Sequence substitutions in a minibinder designed against a blue copper protein

The target was a blue (type 1) copper domain-containing protein from Nitrososphaerota, possibly represented here by a single domain.

Target sequence: MEEAPMEEAPMEEAPMEPETVEVSIPKGTSTPGCEANEKCFIPSTVTTSVGSTVIWTNDDSAAHTVTSGTAVNGPDGVFDSSILMSGKTFEHTFDEAGSYDYFCVVHPWMTGKVIVV

Starting binder sequence: MKKLKKLVKEFVKLIKNATGKSEFKEIVDTYEKIYDMFYENGLDEEDLLKFIILFYEIVKFIGKGNVKNNEKYEKRLDDFEKLMEELVEKLEKQ

Folding the sequences together gives this model.
């Protein structure tokens, strides 16, 4: 019996063990512009597995928030960093599969998404 | 400056009449206009920080639906109104 198929079965899905994923809020995001290229949060879309923790770091000099929801419908209560000062981190562990939009409340053009599978 | 003062007055009225999330888009859209004008007119980082912190706190109350007959919210809103008036006056002196 051949065993070789394992080498050609790439991990296209991310059905992975729980992981830690880092997201940066880069410099210069307190003024509009970063949203044109989806670079207000880097990476702007995270795809990860149930049980994973995402850690946001505010690498900008301005204060920001990481708040689940949208600028159209408002915060949805799933997670909220409160005011996140420069150099500080916020983390959230995703225990349920789903799609989680988030934004910065005080710079509402800044949007991101976490997809949990 | 007259546009900014008018916008701030409209914003305060909008927030005072808000009952929950249904007004959120209009509140955010108006906030962004004021934020842009504060930034464009050279409001310093410390004052801009005070402005965004108080706005965040207002949004937190609105997001939880915690605005009707809420003494803490009313106090925060008064603080926010006073701060915005102070910031407009500061920019008028430039």
């Amino acid at each position: 019996m051949e065993e070789a198929p394992m080498e050609e079965a790439p991990m296209e899905e991310a059905p992975m063990e729980p992981e830690t994923v880092e997201v940066s809020i880069p410099k210069g995001t307190s003024t509009p512009g970063c949203e044109a290229n989806e670079k207000c949060f880097i990476p702007s879309t995270v795809t990860t597995s149930v049980g994973s923790t995402v850690i946001w770091t505010n690498d900008d000099s301005a204060a920001h928030t990481v708040t689940s929801g949208t600028a159209v419908n408002g915060p949805d209560g799933v997670f909220d960093s409160s005011i996140l000062m420069s150099g500080k981190t916020f983390e959230h562990t995703f225990d349920e599969a789903g799609s989680y939009d988030y934004f910065c409340v005080v710079h509402p053009w800044m949007t991101g998404k976490v997809i949990v599978v | 400056m007259k546009k900014l003062k008018k916008l701030v007055k409209e914003f305060v009225k909008l927030i005072k009449n808000a009952t929950g999330k249904s007004e959120f888009k209009e509140i955010v859209d108006t906030y962004e206009k004021i934020y842009d004008m504060f930034y464009e007119n050279g409001l310093d980082e410390e004052d801009l920080l005070k402005f965004i912190i108080l706005f965040y706190e207002i949004v937190k109350f609105i997001g939880k639906g915690n605005v009707k007959n809420n003494e803490k919210y009313e106090k925060r809103l008064d603080d926010f109104e006073k701060l915005m008036e102070e910031l407009v006056e500061k920019l008028e002196k430039q």

All structures and all effects of sequence changes were computed, and none was measured.

(1) The first mutant combined Tyr31 to Phe and Glu32 to Asp in binder helix 2. The pair amounted to a large downgrade in predicted binding from the starting design, which served as the baseline. Tyr31 had hydrogen-bonded to the backbone of target Val106 and packed against target Val106 and Pro108, while Glu32 had rested on the same proline. Phe lacks the hydroxyl and Asp is one carbon shorter, so either substitution may have loosened the hold on this loop. The mutant could not be placed reliably on the target.

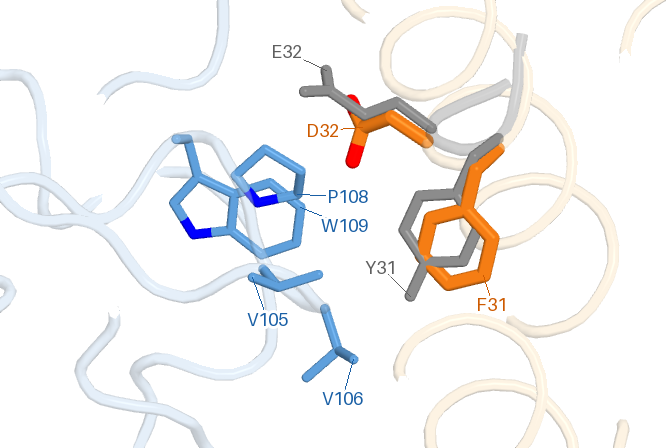
Tyr31 to Phe and Glu32 to Asp, overlaid on the baseline pose near target Val106 and Pro108, with old side chains gray, new ones orange and target residues blue. Only one of the repeated predictions is pictured each time, with dashes for its possible hydrogen bonds; only those that persist from model to model count as bonds in the text.

(2) With Phe24 to Val and Lys25 to Thr, also in helix 2, predicted target engagement was greatly reduced. The Phe24 ring had lain across target Ala71, Asn73, Gly74, Pro75 and Phe103, and Lys25 had touched target Val72. Both replacements are short, branched near the backbone and relatively unfavorable in a helix. Lost reach or helix stability could have contributed, but no dependable pose emerged to distinguish them.

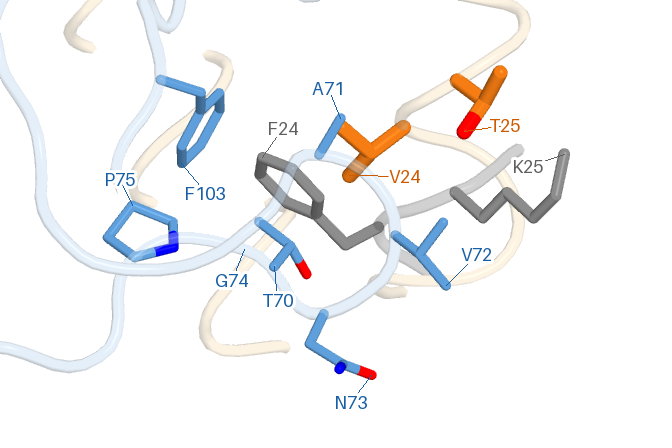
Phe24 to Val and Lys25 to Thr beside target residues Thr70 to Pro75 and Phe103.

(3) The mutant carrying Lys21 to Arg and Phe24 to His in helix 2 was predicted to bind much more weakly. Arg21 kept the lysine's hydrogen bond to the target Pro75 backbone and added one to that of Asn73. His24 bonded to the target Ala71 backbone and still touched Asn73 and Gly74, but left Pro75 and Phe103. In helix 3, Lys60 gained a salt bridge to target Asp80, while Leu49 and Phe55 lost target Met85 and Val105, respectively. The new polar contacts apparently did not make up for the lost nonpolar packing.

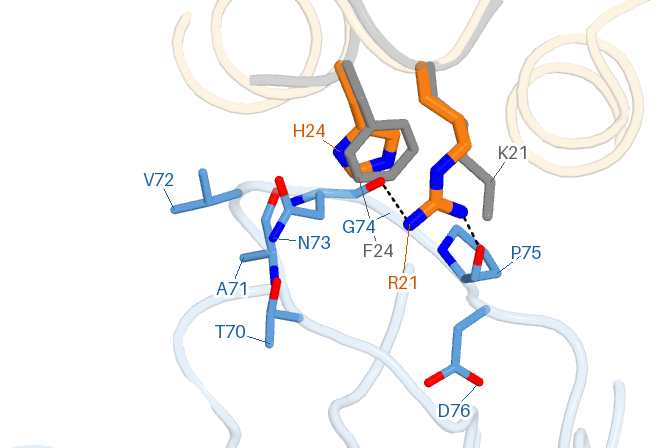
Lys21 to Arg and Phe24 to His beside target residues Thr70 to Asp76.

(4) The binder with Glu32 to Asp and Val59 to Ala fell far short of the baseline in the predictions. Asp32 still met target Pro108 and also touched Trp109. In helix 3, however, Ala59 only grazed target Pro75 and Val105, against which the valine had packed. Binder Lys21, Phe24 and Phe55 also lost contacts, although the Lys60 salt bridge to target Asp80 reappeared. Underfilling at position 59 was a plausible cause, but Asp32 had now featured in two poor mutants and could not be cleared.

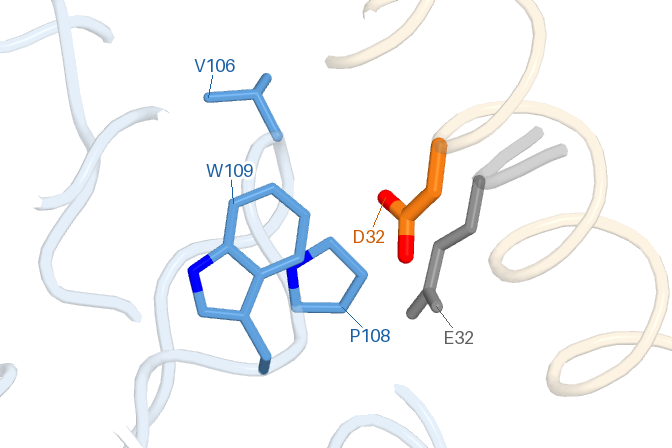
Glu32 to Asp near target Val106, Pro108 and Trp109.

(5) Lys25 to Phe with Tyr56 to Val was a major setback for predicted binding. Tyr56, in helix 3, had packed against target Thr65, Asp80, Ser82, Ile83 and Val105 and hydrogen-bonded to Asp80 and Ser82. Valine offers neither the ring surface nor the hydroxyl that suited this partly polar patch. That loss seemed more consequential than changing the residue beside target Val72, although the substitutions were not separated and the complex was not modelled convincingly.

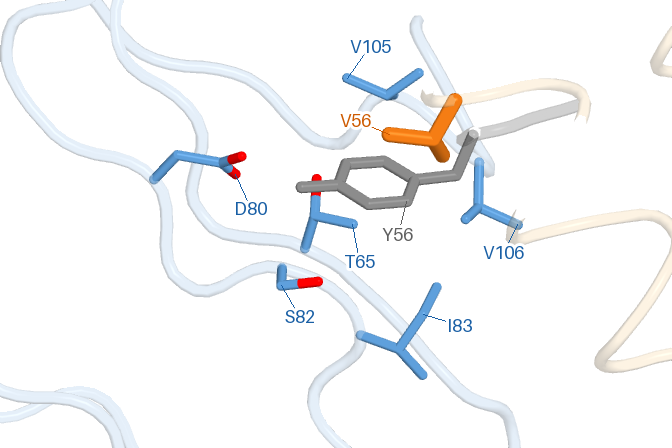
Tyr56 to Val near target Thr65, Asp80, Ser82, Ile83 and Val105.

(6) Phe24 to Glu with Tyr56 to Phe sharply lowered predicted engagement, leaving no reliable pose. Glu24 put a charge where a ring had covered target Gly74 and Pro75, and burying a charge without a partner is generally costly. Phe56 preserved the ring but lacked the hydroxyl needed to bond to target Asp80 and Ser82. Either change could have accounted for the result.

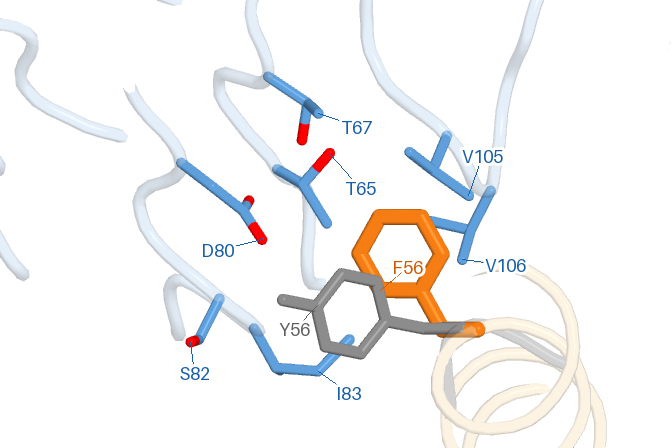
Tyr56 to Phe, overlaid on the baseline pose near target Thr65, Asp80 and Ser82.

(7) The mutant with Tyr35 to Phe and Leu49 to Val was expected to bind far more weakly. Tyr35, in helix 2, had hydrogen-bonded to target His107 and the Ser30 backbone while packing on His107 and Trp109. Leu49, in helix 3, had touched target Met85. The substitutions removed a hydroxyl and shortened a nonpolar side chain, possibly weakening both sites, though the binder's position was too uncertain to confirm this.

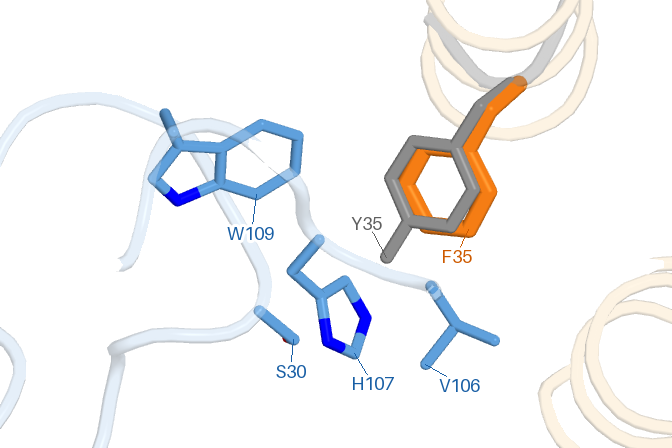
Tyr35 to Phe, overlaid on the baseline pose near target Ser30, His107 and Trp109.

(8) The binder with Phe24 to Asp and Tyr56 to Phe greatly underperformed the baseline in predicted binding, again without a trustworthy pose. As in mutant 6, an acid replaced the ring over target Pro75, and the hydroxyl facing target Asp80 and Ser82 was removed. Acids of both lengths thus fared poorly, but because each was accompanied by Phe56, the two positions could not be weighed separately.

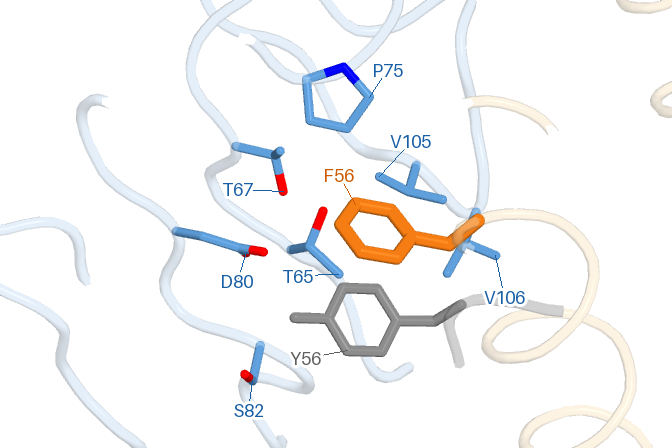
Tyr56 to Phe near target Thr65, Asp80, Ser82 and Val105.

(9) Phe24 to Tyr with Tyr56 to Lys represented a severe downgrade in predicted binding, and no credible placement was obtained. Tyr24 retained an aromatic ring, making it the milder change. Lys56 could in principle have paired with target Asp80, but its flexible chain was probably a poor substitute for a ring seated against target Thr65, Ile83 and Val105.

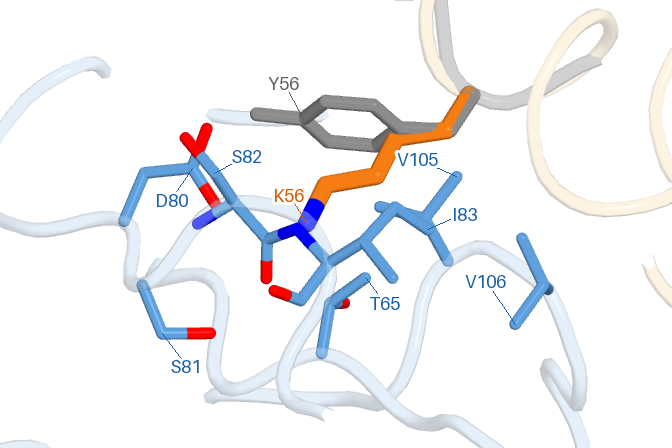
Tyr56 to Lys, overlaid on the baseline pose near target Asp80, Ser82, Ile83 and Val105.

(10) With Tyr31 to Asn and Ile53 to Leu, predicted engagement dropped far below the baseline, and the pose was unresolved. Asn can form hydrogen bonds, but was probably too short to reproduce the tyrosine's bond to the target Val106 backbone or its packing on Pro108. Leu53 altered the branching of a helix 3 residue that had touched target Ile83. Together with mutant 1, this suggested that position 31 needed both ring and hydroxyl, although neither mutant tested it alone.

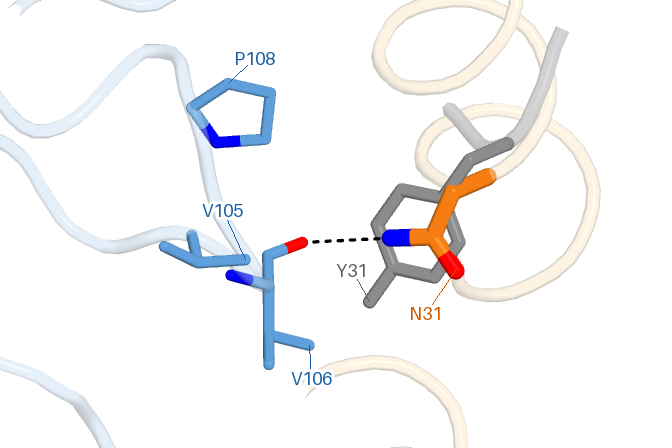
Tyr31 to Asn near target Val105, Val106 and Pro108.

(11) The mutant carrying Tyr39 to Gln and Ile52 to Glu was predicted to bind more strongly. In helix 2, Gln39 exchanged the tyrosine's packing on target Thr31 for a hydrogen bond to the target Ser30 backbone. In helix 3, Glu52 kept the isoleucine's contact with target Val106 and added a hydrogen bond to His107. Binder Glu32 gained target Trp109, while Tyr35 lost its bond to target Ser30 and Leu49 lost target Met85. The new side chains seemed to supply well-placed polar partners, though their contributions could not be separated. Both were carried into the new baseline.

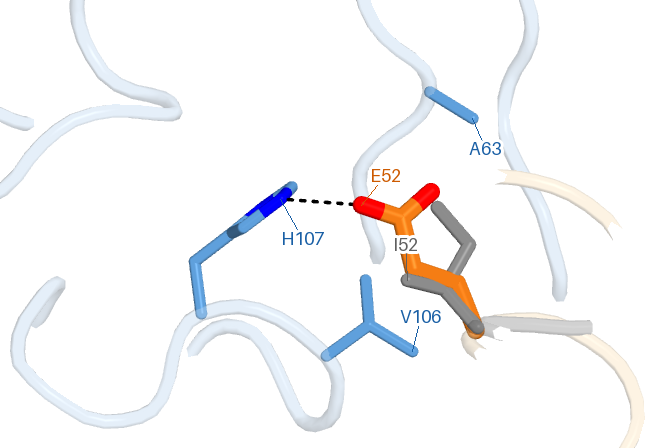
Ile52 to Glu near target Ala63, Val106 and His107.

(12) The binder with Phe24 to Tyr and Gly63 to Ser roughly matched this baseline in predicted binding. Tyr24 kept the packing on target Ala71 and Asn73 to Pro75 but lost Phe103. Ser63, in helix 3, touched target Pro75, where glycine had made no lasting contact, and binder Glu32 lost target Trp109. The substitutions may have been individually neutral or mutually offsetting, and neither was retained. The tolerance of Tyr24 here pointed toward Lys56 as the problem in mutant 9, albeit in a different background.

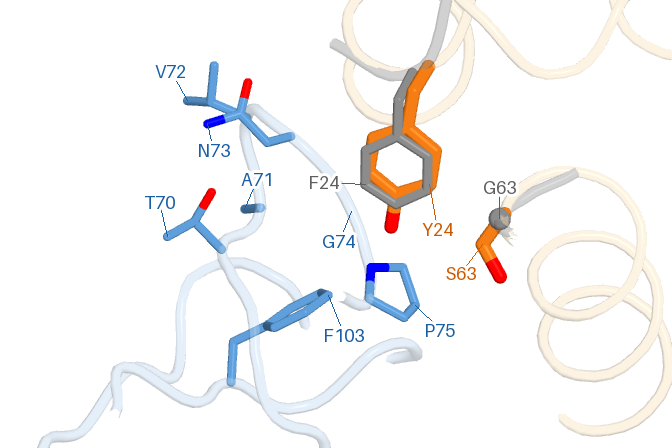
Phe24 to Tyr and Gly63 to Ser with target residues Thr70 to Pro75 and Phe103.

(13) Phe24 to Gly with Glu52 to Met was a step down in predicted binding. Gly24 gave up the ring's packing and merely brushed target Val72, and binder Lys21 lost its bond to target Pro75. Met52 still packed on target Val106 but no longer bonded to His107, while binder Tyr35 recovered its bond to target Ser30. The decline was consistent with losing the ring, the carboxylate or both, and the baseline stood.

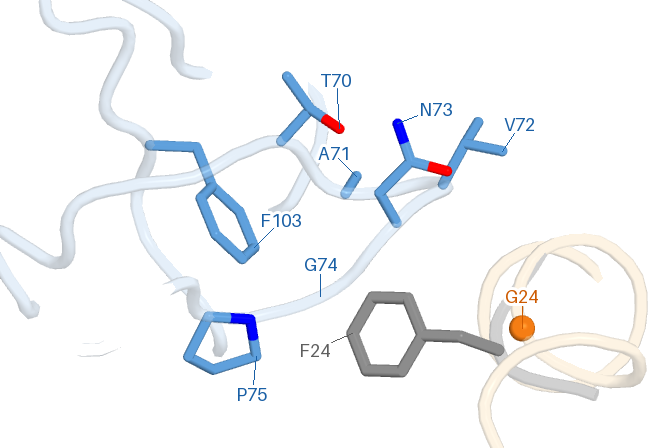
Phe24 to Gly beside target residues Thr70 to Pro75 and Phe103.

(14) Lys25 to Leu with Val59 to Trp reduced predicted engagement. Leu25 packed on target Val72, which the lysine only skimmed in this baseline. Trp59 kept target Pro75 and Val105, extended to Thr67, Gly74 and Phe103, and bonded to the Ala71 backbone. Binder Lys21 and Val28 gained contacts with the same loop, but Phe24 shifted onto target Val72 and lost Ala71, Pro75 and Phe103. The bulky indole may have displaced the binder's own ring. Taken with mutant 4, this suggested that a medium-sized residue suited position 59.

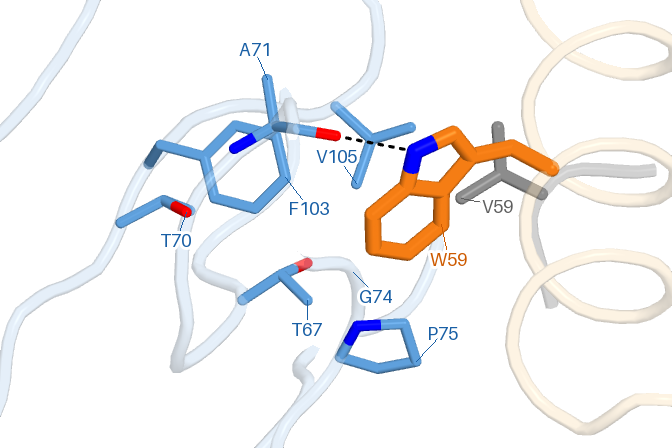
Val59 to Trp near target Thr67, Ala71, Gly74, Pro75, Phe103 and Val105.

(15) The mutant with Asp36 to Val and Gly63 to Ser was predicted to bind more strongly than the baseline. Neither original residue had made a persistent target contact. Val36, in helix 2, now packed on target Pro32, and Ser63 again met target Pro75. Binder Gln39 added a hydrogen bond to target Thr31 and Leu49 regained target Met85, whereas Phe24 lost target Ala71 and Phe103 and Glu32 lost target Pro108. A nonpolar side chain probably suited the proline ring better than a carboxylate did. Ser63 had brought no net gain in mutant 12, hinting at a role for Val36, but neither was tested alone. Both joined the baseline.

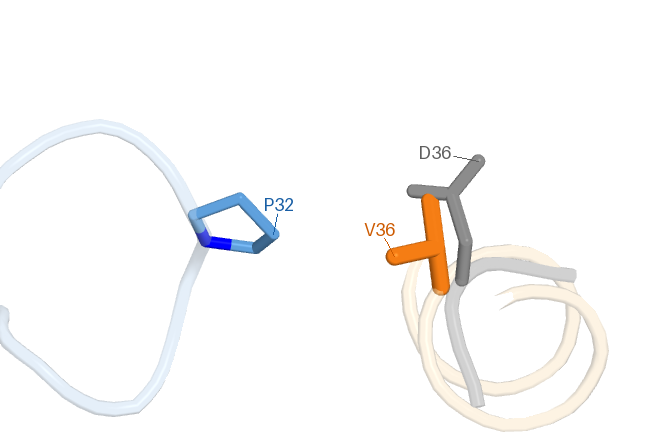
Asp36 to Val beside target Pro32.

(16) The binder with Glu32 to Trp and Tyr35 to Thr underperformed the updated baseline in predicted binding. Trp32 kept the contact with target Trp109 and reached target Pro32. Thr35, however, made no stable contact, forfeiting the tyrosine's bond to target His107 and its packing on His107 and Trp109. Binder Tyr31 also lost target Pro108, Val36 lost target Pro32, and Gln39 lost its bond to target Ser30. Thr was probably too short to use its hydroxyl, and Trp32 may have crowded out Val36. Neither substitution was kept.

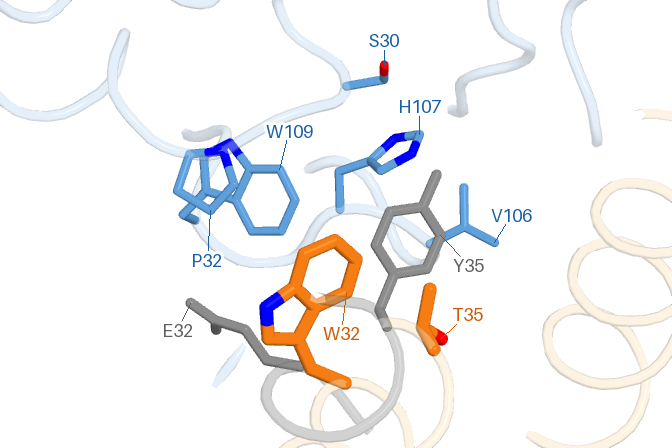
Glu32 to Trp and Tyr35 to Thr near target Ser30, Pro32, His107 and Trp109.

The best design was mutant 15, which differed from the start by Asp36 to Val, Tyr39 to Gln, Ile52 to Glu and Gly63 to Ser. Its predicted binding was far better than that of the starting design, and its interface was modelled with confidence.

Final binder sequence: MKKLKKLVKEFVKLIKNATGKSEFKEIVDTYEKIYVMFQENGLDEEDLLKFEILFYEIVKFISKGNVKNNEKYEKRLDDFEKLMEELVEKLEKQ

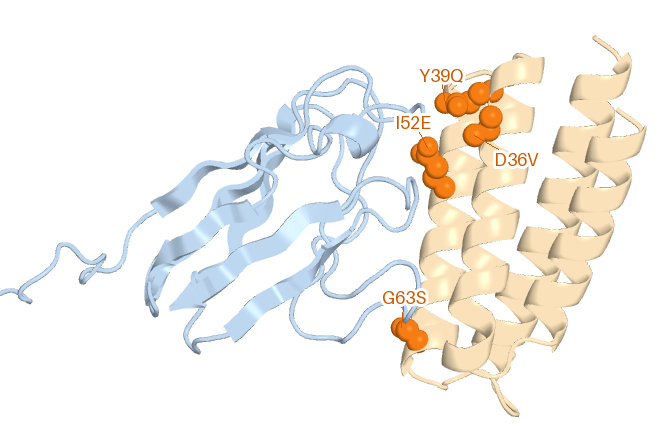
The final complex, with the target pale blue, the binder pale orange and side chains that differ from the start shown as orange spheres.

Overall, the predictions favored a binder whose helices 2 and 3 laid aromatic side chains against the target's loops. Tyrosines, offering both packing and hydrogen bonds, were favored at binder position 31 (target Val106 and Pro108), position 35 (His107 and Trp109) and position 56 (the patch around Asp80 and Ser82). Position 24 suited Phe, or perhaps Tyr, over target Asn73 to Pro75, and position 59 suited Val against target Pro75 and Val105. Around this core, the better designs used Gln39 to bond to target Ser30 and Thr31, Glu52 to bond to target His107, and Val36 and Ser63 to touch target Pro32 and Pro75, respectively.

Because substitutions were always made in pairs, these preferences remained inferences. The predictions argued against stripping the ring or hydroxyl from tyrosines 31, 35 and 56, placing small, acidic or histidine residues at position 24, and using Asp or Trp at position 32 or Ala or Trp at position 59. Added contacts tended to be favored only when the established aromatic packing was largely preserved.